Editing a nanobody against the AP-2 mu subunit

An arginine lies on a strand of the target, its positive charge close to a glutamate and an isoleucine. It belongs to the MHD domain of AP-2 complex subunit mu from Schizosaccharomyces pombe, and the binder facing it is a nanobody. Nothing here comes from a binding experiment: every structure and outcome is a prediction.

Target sequence: KNSIYIDIVERMNLLISSTGNVLRSDVSGVVKMRAMLSGMPECQFGLNDKLDFKLKQSESKSKSNNSRNPSSVNGGFVILEDCQFHQCVRLPEFENEHRITFIPPDGEVELMSYRSHENINIPFRIVPIVEQLSKQKIIYRISIRADYPHKLSSSLNFRIPVPTNVVKANPRVNRGKAGYEPSENIINWKIPRFLGETELIFYAEVELSNTTNQQIWAKPPISLDFNILMFTSSGLHVQYLRVSEPSNSKYKSIKWVRYSTRAGTCEIR

Starting nanobody: EVQLVESGGGLVQAGGSLRLSCVASGITNFKYSKAWYRQPPGNERDWVATIKTTETDYADSVKGRFTVSRDNAKNTLYLQMNSLEPEDTATYYCWDYRHFIWGQGTLVTVSS

Structure prediction before any mutation:
Amino acid sequence: KNSIYIDIVERMNLLISSTGNVLRSDVSGVVKMRAMLSGMPECQFGLNDKLDFKLKQSESKSKSNNSRNPSSVNGGFVILEDCQFHQCVRLPEFENEHRITFIPPDGEVELMSYRSHENINIPFRIVPIVEQLSKQKIIYRISIRADYPHKLSSSLNFRIPVPTNVVKANPRVNRGKAGYEPSENIINWKIPRFLGETELIFYAEVELSNTTNQQIWAKPPISLDFNILMFTSSGLHVQYLRVSEPSNSKYKSIKWVRYSTRAGTCEIR
Amino acid sequence: EVQLVESGGGLVQAGGSLRLSCVASGITNFKYSKAWYRQPPGNERDWVATIKTTETDYADSVKGRFTVSRDNAKNTLYLQMNSLEPEDTATYYCWDYRHFIWGQGTLVTVSS
Repeated sequence: KNSIYIDIVERMNLLISSTGNVLRSDVSGVVKMRAMLSGMPECQFGLNDKLDFKLKQSESKSKSNNSRNPSSVNGGFVILEDCQFHQCVRLPEFENEHRITFIPPDGEVELMSYRSHENINIPFRIVPIVEQLSKQKIIYRISIRADYPHKLSSSLNFRIPVPTNVVKANPRVNRGKAGYEPSENIINWKIPRFLGETELIFYAEVELSNTTNQQIWAKPPISLDFNILMFTSSGLHVQYLRVSEPSNSKYKSIKWVRYSTRAGTCEIR
Repeated sequence: EVQLVESGGGLVQAGGSLRLSCVASGITNFKYSKAWYRQPPGNERDWVATIKTTETDYADSVKGRFTVSRDNAKNTLYLQMNSLEPEDTATYYCWDYRHFIWGQGTLVTVSS
């Protein structure tokens, strides 16, 4: 049966300050394709109308206008860089019309890879508060909002470092499960389903032993792992996917397009 | 005990402005992050803005029209609302991330 599958997979890198400010954000992405098509059909799919891009290893004319176009309510531009394409892709059509045209090779192929750091849709807003109230007590409070649409959900896991001299840790959360893991010196907060446009909170009291060994704790960052289906942080979207065989006007195929965004390195310092 | 009390709501015509206040009592340190939320009639509470130590984030629907500020000496958070639209009609609440508490709310009605 004739079929073509397109997966757009993004990994988001995110560095957040101890007060919740975004210090750095970027995305790396790939467009994967798997085709099981009879004959030699020509395939094409179009990407966003509002798309600026730059090819990797190129001083060629960039589509970037340097407008410093922060997230605009008018739909915003998707801005890609370091774009690389599989050799089967007709590059001039991409450059001129944001269209990827190719005759698929057998099996699985990475049609395109890219990076993005401008106009990124960061899926979470995080307000962390970590306070040492005394030499024996630290309070952790983390609030997180999911900024993706309500119809979407994510799976999410925080790894929250604690000092090595913890006597007792009492985490409380309004969703998911949180537990103290002494062997790793963390509190682990797992959220198997985090609905978009909702907010979750984490609270923990951490009690420390009263030792004369006042070790300087090299405070590791809080790390965040996640997976969000049907969401791209870059905003990249496939507008259409066509499969045509010029010698067979009745050529039919099953077409699938899927998106996912997962954590690369996501940390709260 | 910590309490948040909002004030400054009322009836205003579209295109007008209002300034809301949220006064905190029982707090020893007001500088921690705070937020404004609003609840339109018959709907769930929506996030409006969060003021952090060095940044303020705004919901897309209010960017450019609303401004959050605060006066730490008076333990007061402000929401300046300009170019109001009927869709801004809601009960507005302040939220304290440090204590996980809400205020009682203040109603804003924007008439066309």

Numbering runs sequentially along each chain, without an antibody scheme. The arginine is target R141, and its neighbours are E131 and I129. The site continues across the strands through R125, V127, S143, R145, E199 and I201, and reaches a loop carrying T19, G20 and N21.

The binder's CDR3 lies over the strands, while CDR2 meets the loop and R125. Its framework also takes part, with Y37 hydrogen bonding to target E199 and W47 resting against target R125 and R145. Each mutant is made from, and compared with, the best design so far, initially the starting nanobody.

Q: What happens with K52G in the binder's CDR2 and R98L in its CDR3?

A: The pair is predicted to weaken binding greatly. Originally, K52 hydrogen bonds to the backbone of target G20. R98 lies against target I129, forms a salt bridge with E131 and uses its backbone to hydrogen bond to R141, although their positive charges sit close together. Glycine removes one side chain, and leucine cannot pair with E131. The mutant has no reliable placement on the target, so its own contacts are unknown.

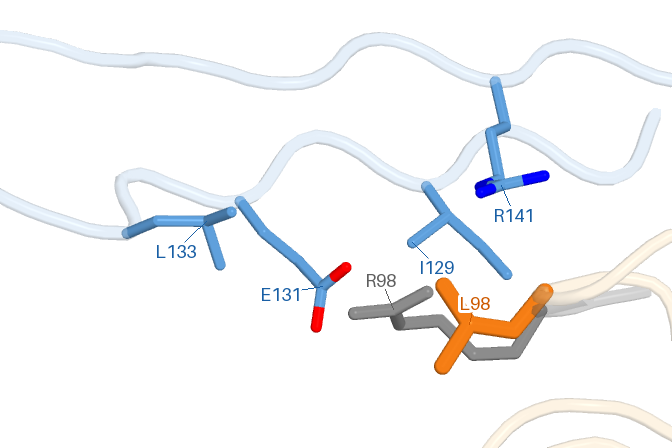
R98L is overlaid on the earlier pose near target I129, E131 and R141, with the old side chain gray, the new one orange and target residues blue. Each close-up shows one of several predicted models, with close polar atoms joined by dashes; the text counts only contacts that most of the models share.

Q: What about swapping two acids in CDR2, with E55D and D57E?

A: Affinity is expected to fall sharply. Binder E55 touches target N21, and D57 forms a salt bridge with target R125. Both charges survive the swap, yet the pose becomes uncertain, which suggests that side-chain length matters at one or both positions.

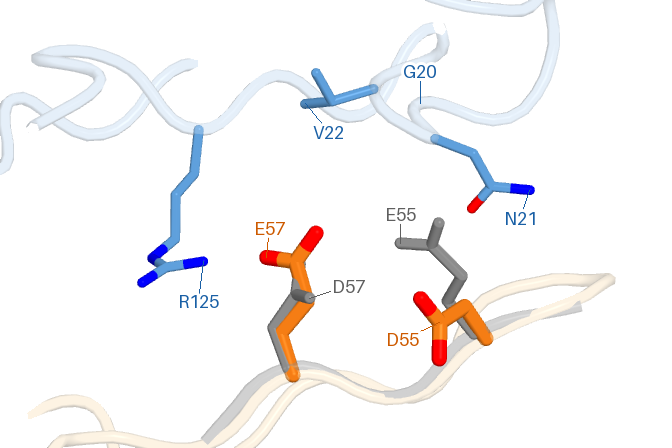
E55D and D57E are overlaid on the earlier pose near target G20, N21 and R125.

Q: How do Y97W and R98D, both in CDR3, fare?

A: They are predicted to weaken binding severely, leaving no dependable pose. Binder Y97 covers target V127 and S143, where tryptophan may be too bulky. Aspartate at 98 could attract target R141, but it also brings a negative charge to E131.

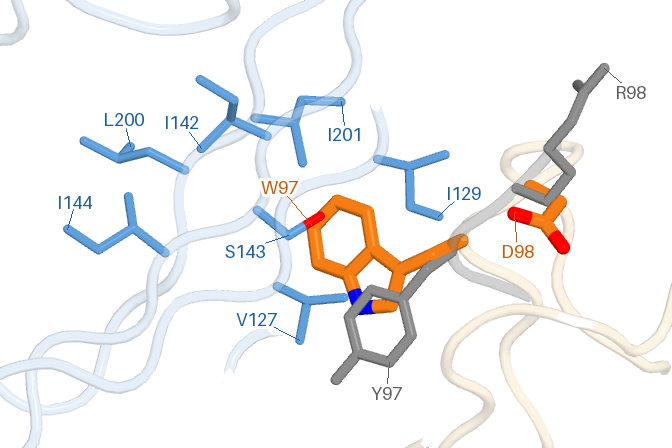
Y97W and R98D are overlaid on the earlier pose near target V127, I129 and S143.

Q: What follows from T53R in CDR2 together with R98K?

A: A large loss of affinity is expected, and the binder's placement is unclear. The small T53 hydrogen bonds to target T19, a fit that a long arginine may not reproduce. Lysine keeps the charge at 98 but lacks the flat, branched tip that arginine presents to target E131.

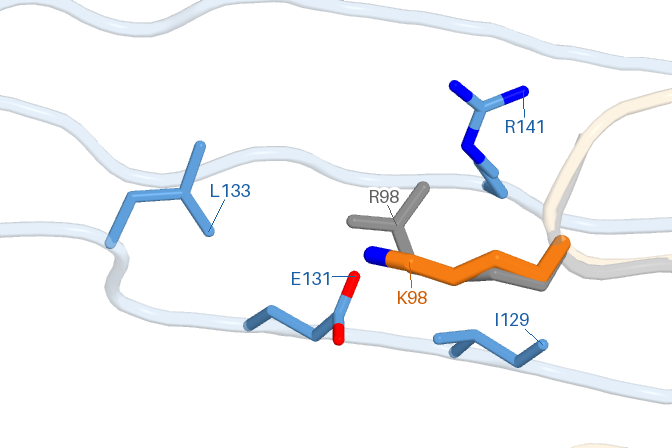
R98K is overlaid on the earlier pose near target I129, E131 and R141.

Q: What does R98L do alongside F100Y in CDR3?

A: This mutant is predicted to bind much more weakly. Binder F100 rests against target R141 and I201, and tyrosine adds a hydroxyl that may find no partner there. Leucine again gives up the salt bridge to target E131. With the pose unresolved, neither explanation can be confirmed.

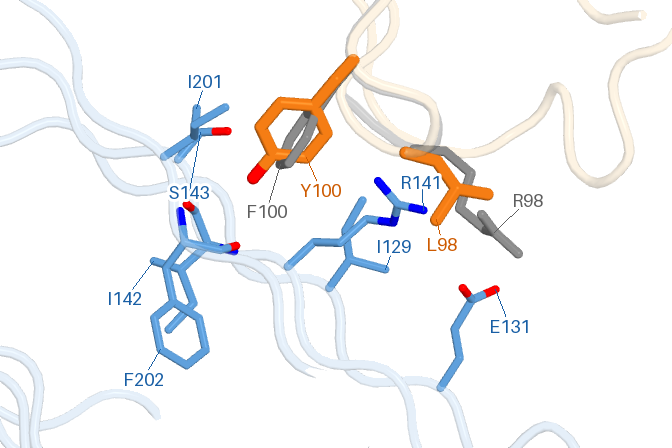
R98L and F100Y are overlaid on the earlier pose near target E131, R141 and I201.

Q: And S33D in CDR1, combined with R98K?

A: These edits are expected to reduce affinity greatly, with no convincing pose. Binder S33 only grazes target V127, and aspartate puts a charge beside that nonpolar side chain. Lysine may also be a poor stand-in for R98 at target E131.

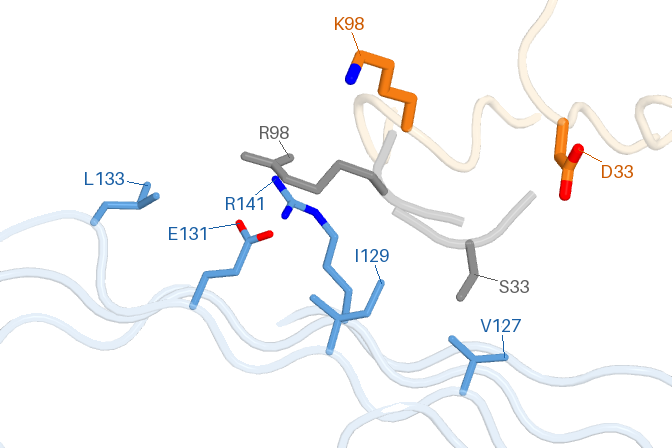
S33D and R98K are shown with target V127, I129, E131 and R141.

Q: What is the effect of Y32H in CDR1 with F100Y?

A: Binding is predicted to weaken markedly, and the complex is poorly defined. Binder Y32 lies against target I129 and hydrogen bonds to E131, which the shorter histidine may not reach. The added hydroxyl at 100, near target I201, is an equally possible cause.

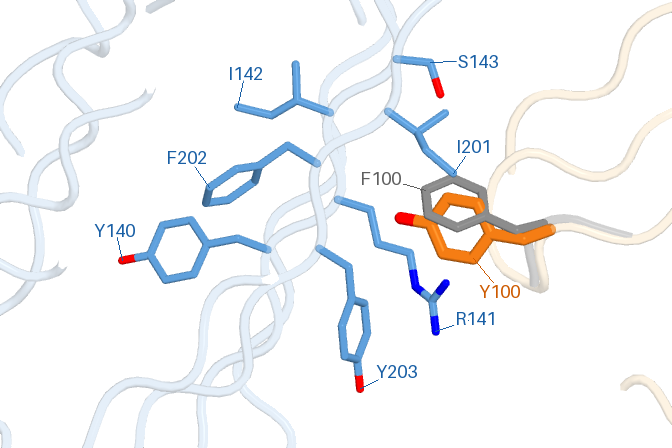
F100Y is overlaid on the earlier pose near target R141, I201 and Y203.

Q: How does Y32H fare when paired with E55R?

A: Affinity is expected to drop steeply. Besides shortening the ring that meets target E131, this mutant reverses the binder's charge beside target N21. No trustworthy pose emerges to show which change matters more.

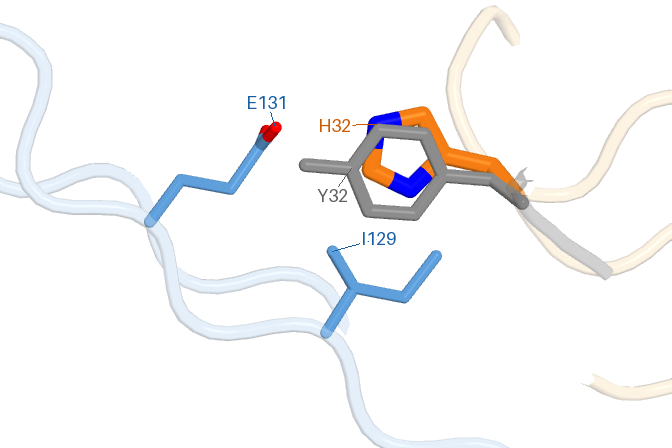
Y32H is overlaid on the earlier pose near target I129 and E131.

Q: What comes of E55V with R98E?

A: The combination is predicted to weaken binding substantially and leaves the pose in doubt. Valine offers a nonpolar surface to the polar target N21. Glutamate at 98 removes the like-charge pairing with target R141, but probably trades it for repulsion from E131.

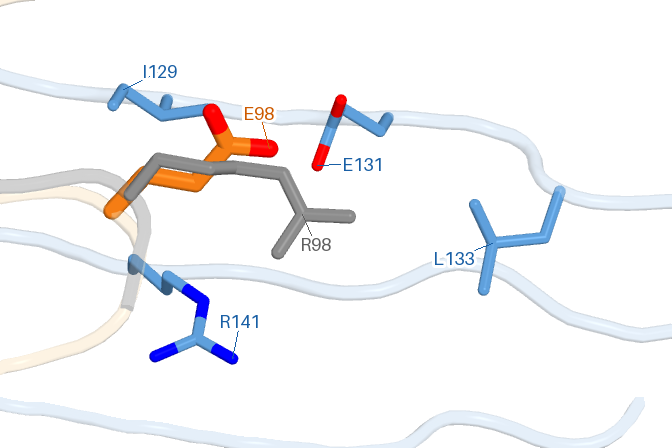
R98E is overlaid on the earlier pose near target I129, E131 and R141.

Q: What do T54G and D57E do in CDR2?

A: They are expected to reduce affinity heavily, and the binder finds no settled position. Glycine removes the hydroxyl with which T54 can hydrogen bond to target N21. The longer acid at 57 may also misalign the salt bridge to target R125.

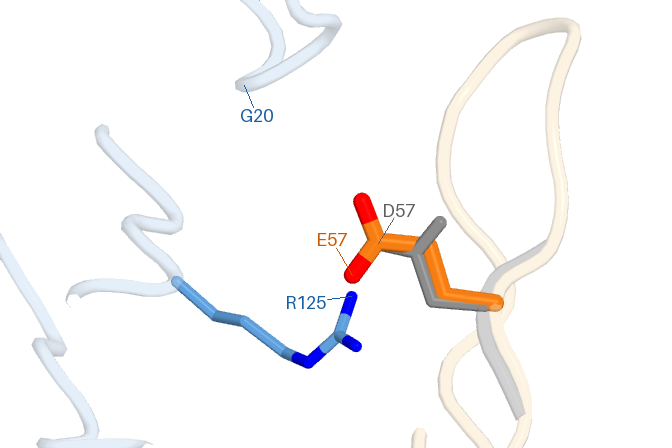
D57E is overlaid on the earlier pose near target G20 and R125.

Q: What happens when CDR3 takes R98N and F100L?

A: Much weaker binding is predicted, without a reliable pose. Asparagine is polar but probably too short to span target I129 and E131 as R98 does. Leucine stays nonpolar but loses the flat ring that F100 lays against target R141 and I201.

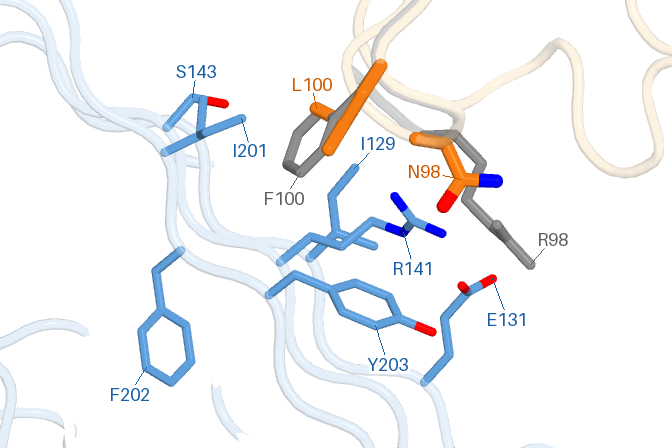
R98N and F100L are overlaid on the earlier pose near target E131, R141 and I201.

Q: What about Y32H together with R98Y?

A: This pair is predicted to strengthen binding greatly, and it becomes the best design so far. Binder Y98 keeps the contact with target I129 and the backbone hydrogen bond to R141. It replaces the salt bridge to E131 with a hydrogen bond and now also lies against R141. A neutral ring with a polar tip plausibly satisfies the glutamate without repelling the arginine.

Binder H32 still touches target I129 but no longer engages E131. Elsewhere, binder K52 gains a hydrogen bond to target N21, and binder E44 meets target H150. Binder T53 leaves target T19, and binder D46 approaches the like-charged target E197. Both edits are carried forward, and this mutant cannot divide the credit between them.

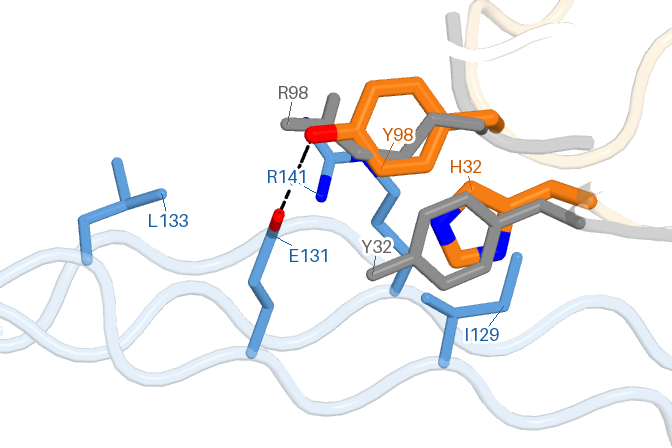
Y32H and R98Y are shown with target I129, E131 and R141.

Q: What is the result of H32Y with E55G?

A: Affinity is expected to improve, making this the best design so far, with both edits kept. The restored Y32 touches target I129, as histidine does, without regaining its bond to E131. G55 gives up the contact with target N21, while the backbone of binder T54 gains a hydrogen bond to that residue. Glycine may let CDR2 settle more closely against the loop, although the ring at 32 could also contribute. Binder E44 loses its contact with target H150.

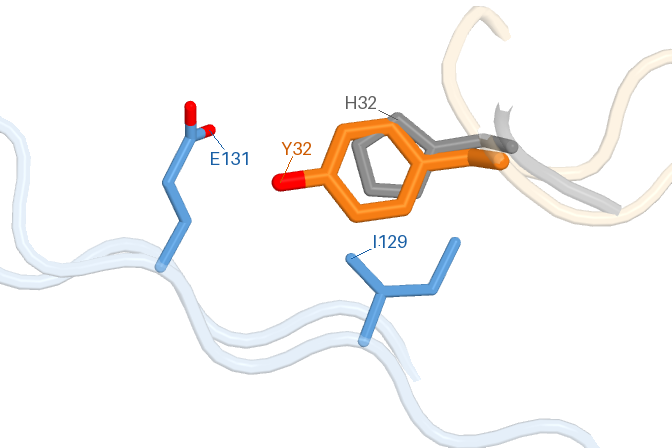
H32Y is shown with target I129 and E131.

Q: How does the binder respond to T54I and Y98W?

A: The edits are predicted to weaken binding drastically, and the pose becomes uncertain. T54 holds target N21 through both side chain and backbone, and isoleucine cannot supply the side-chain hydrogen bond. Tryptophan is aromatic, but its larger ring has no hydroxyl to offer target E131.

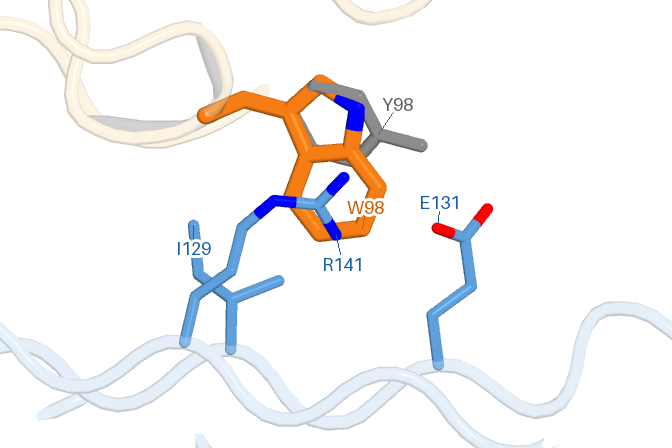
Y98W is overlaid on the earlier pose near target I129, E131 and R141.

Q: What does D57E with Y98R do?

A: It is expected to reduce affinity greatly, with no clear placement. Arginine brings a positive charge back beside target R141, and glutamate lengthens the partner of target R125. Every mutant carrying D57E fares badly, though it always comes with another edit.

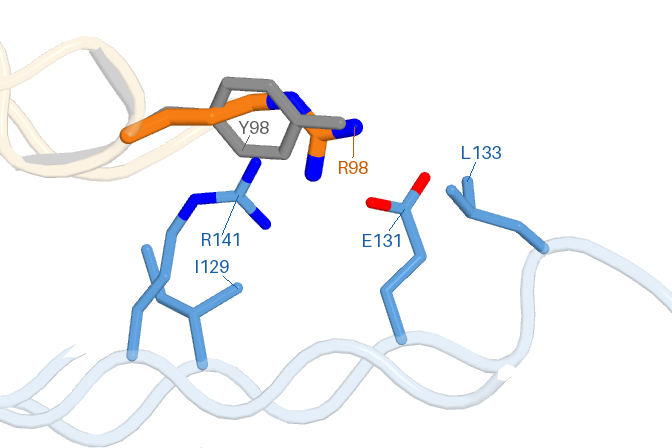
Y98R is overlaid on the earlier pose near target I129, E131 and R141.

Q: What follows from Y32H with K52D?

A: A large weakening of binding is predicted, and the binder adopts a different pose. Before the edits, K52 touches target G20 and hydrogen bonds to N21. D52 instead forms a salt bridge with target R175, while position 32 leaves target I129 and only brushes E199. The short acid may be unable to hold the loop, and a new salt bridge elsewhere does not appear to compensate.

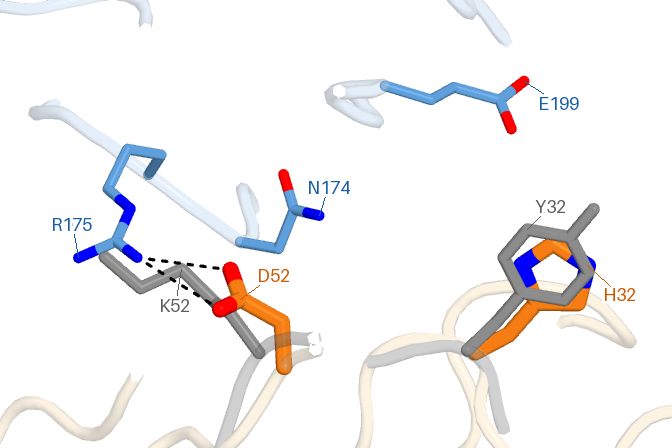
K52D and Y32H are shown near target N174, R175 and E199, with the old binder overlaid on the new pose.

Q: What about T50S in CDR2 with Y98F?

A: Affinity is expected to decline sharply, and the pose is unreliable. Phenylalanine keeps the ring but lacks the hydroxyl for target E131, which suggests that the ring alone is not enough. Binder T50 has no lasting contact with the target, but an effect of serine on the shape of CDR2 cannot be excluded.

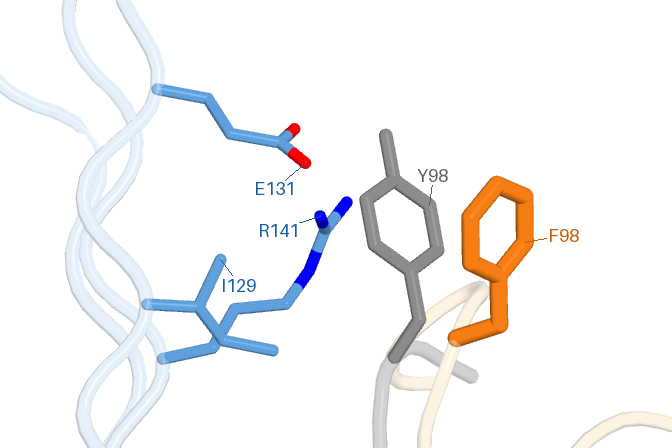
Y98F is shown with target I129, E131 and R141.

The best design overall differs from the start by E55G and R98Y, with position 32 back at tyrosine. It is predicted to bind much more strongly than the starting nanobody, and its modelled interface is well defined.

Final nanobody: EVQLVESGGGLVQAGGSLRLSCVASGITNFKYSKAWYRQPPGNERDWVATIKTTGTDYADSVKGRFTVSRDNAKNTLYLQMNSLEPEDTATYYCWDYYHFIWGQGTLVTVSS

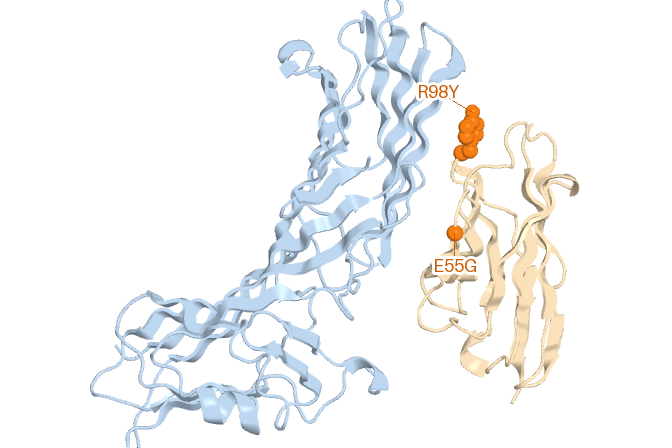
The final complex shows the target in pale blue and the binder in pale orange, with orange spheres for side chains that differ from the start.

On the target's strands, the predictions favor aromatic side chains. Tyrosine at binder position 98 spans target I129, E131 and R141, offering both a neutral ring and a hydrogen bond. Around it, binder Y97 covers target V127 and S143, and binder F100 meets target R141, I201 and Y203. Position 32 touches target I129 as either tyrosine or histidine. In the framework, Y37 hydrogen bonds to target E199 and W47 lies against target R125 and R145, though neither is tested by an edit.

In CDR2, the predictions favor polar side chains of the right reach: K52 and T54 for target N21, and D57 for target R125, with room for glycine at 55. They disfavor a charge of either sign at 98, a residue there without tyrosine's ring and hydroxyl, a longer acid at 57, and replacement of the side chains at 52, 54, 97 or 100. Because every mutant carries a pair of edits, these preferences remain inferences about the individual positions.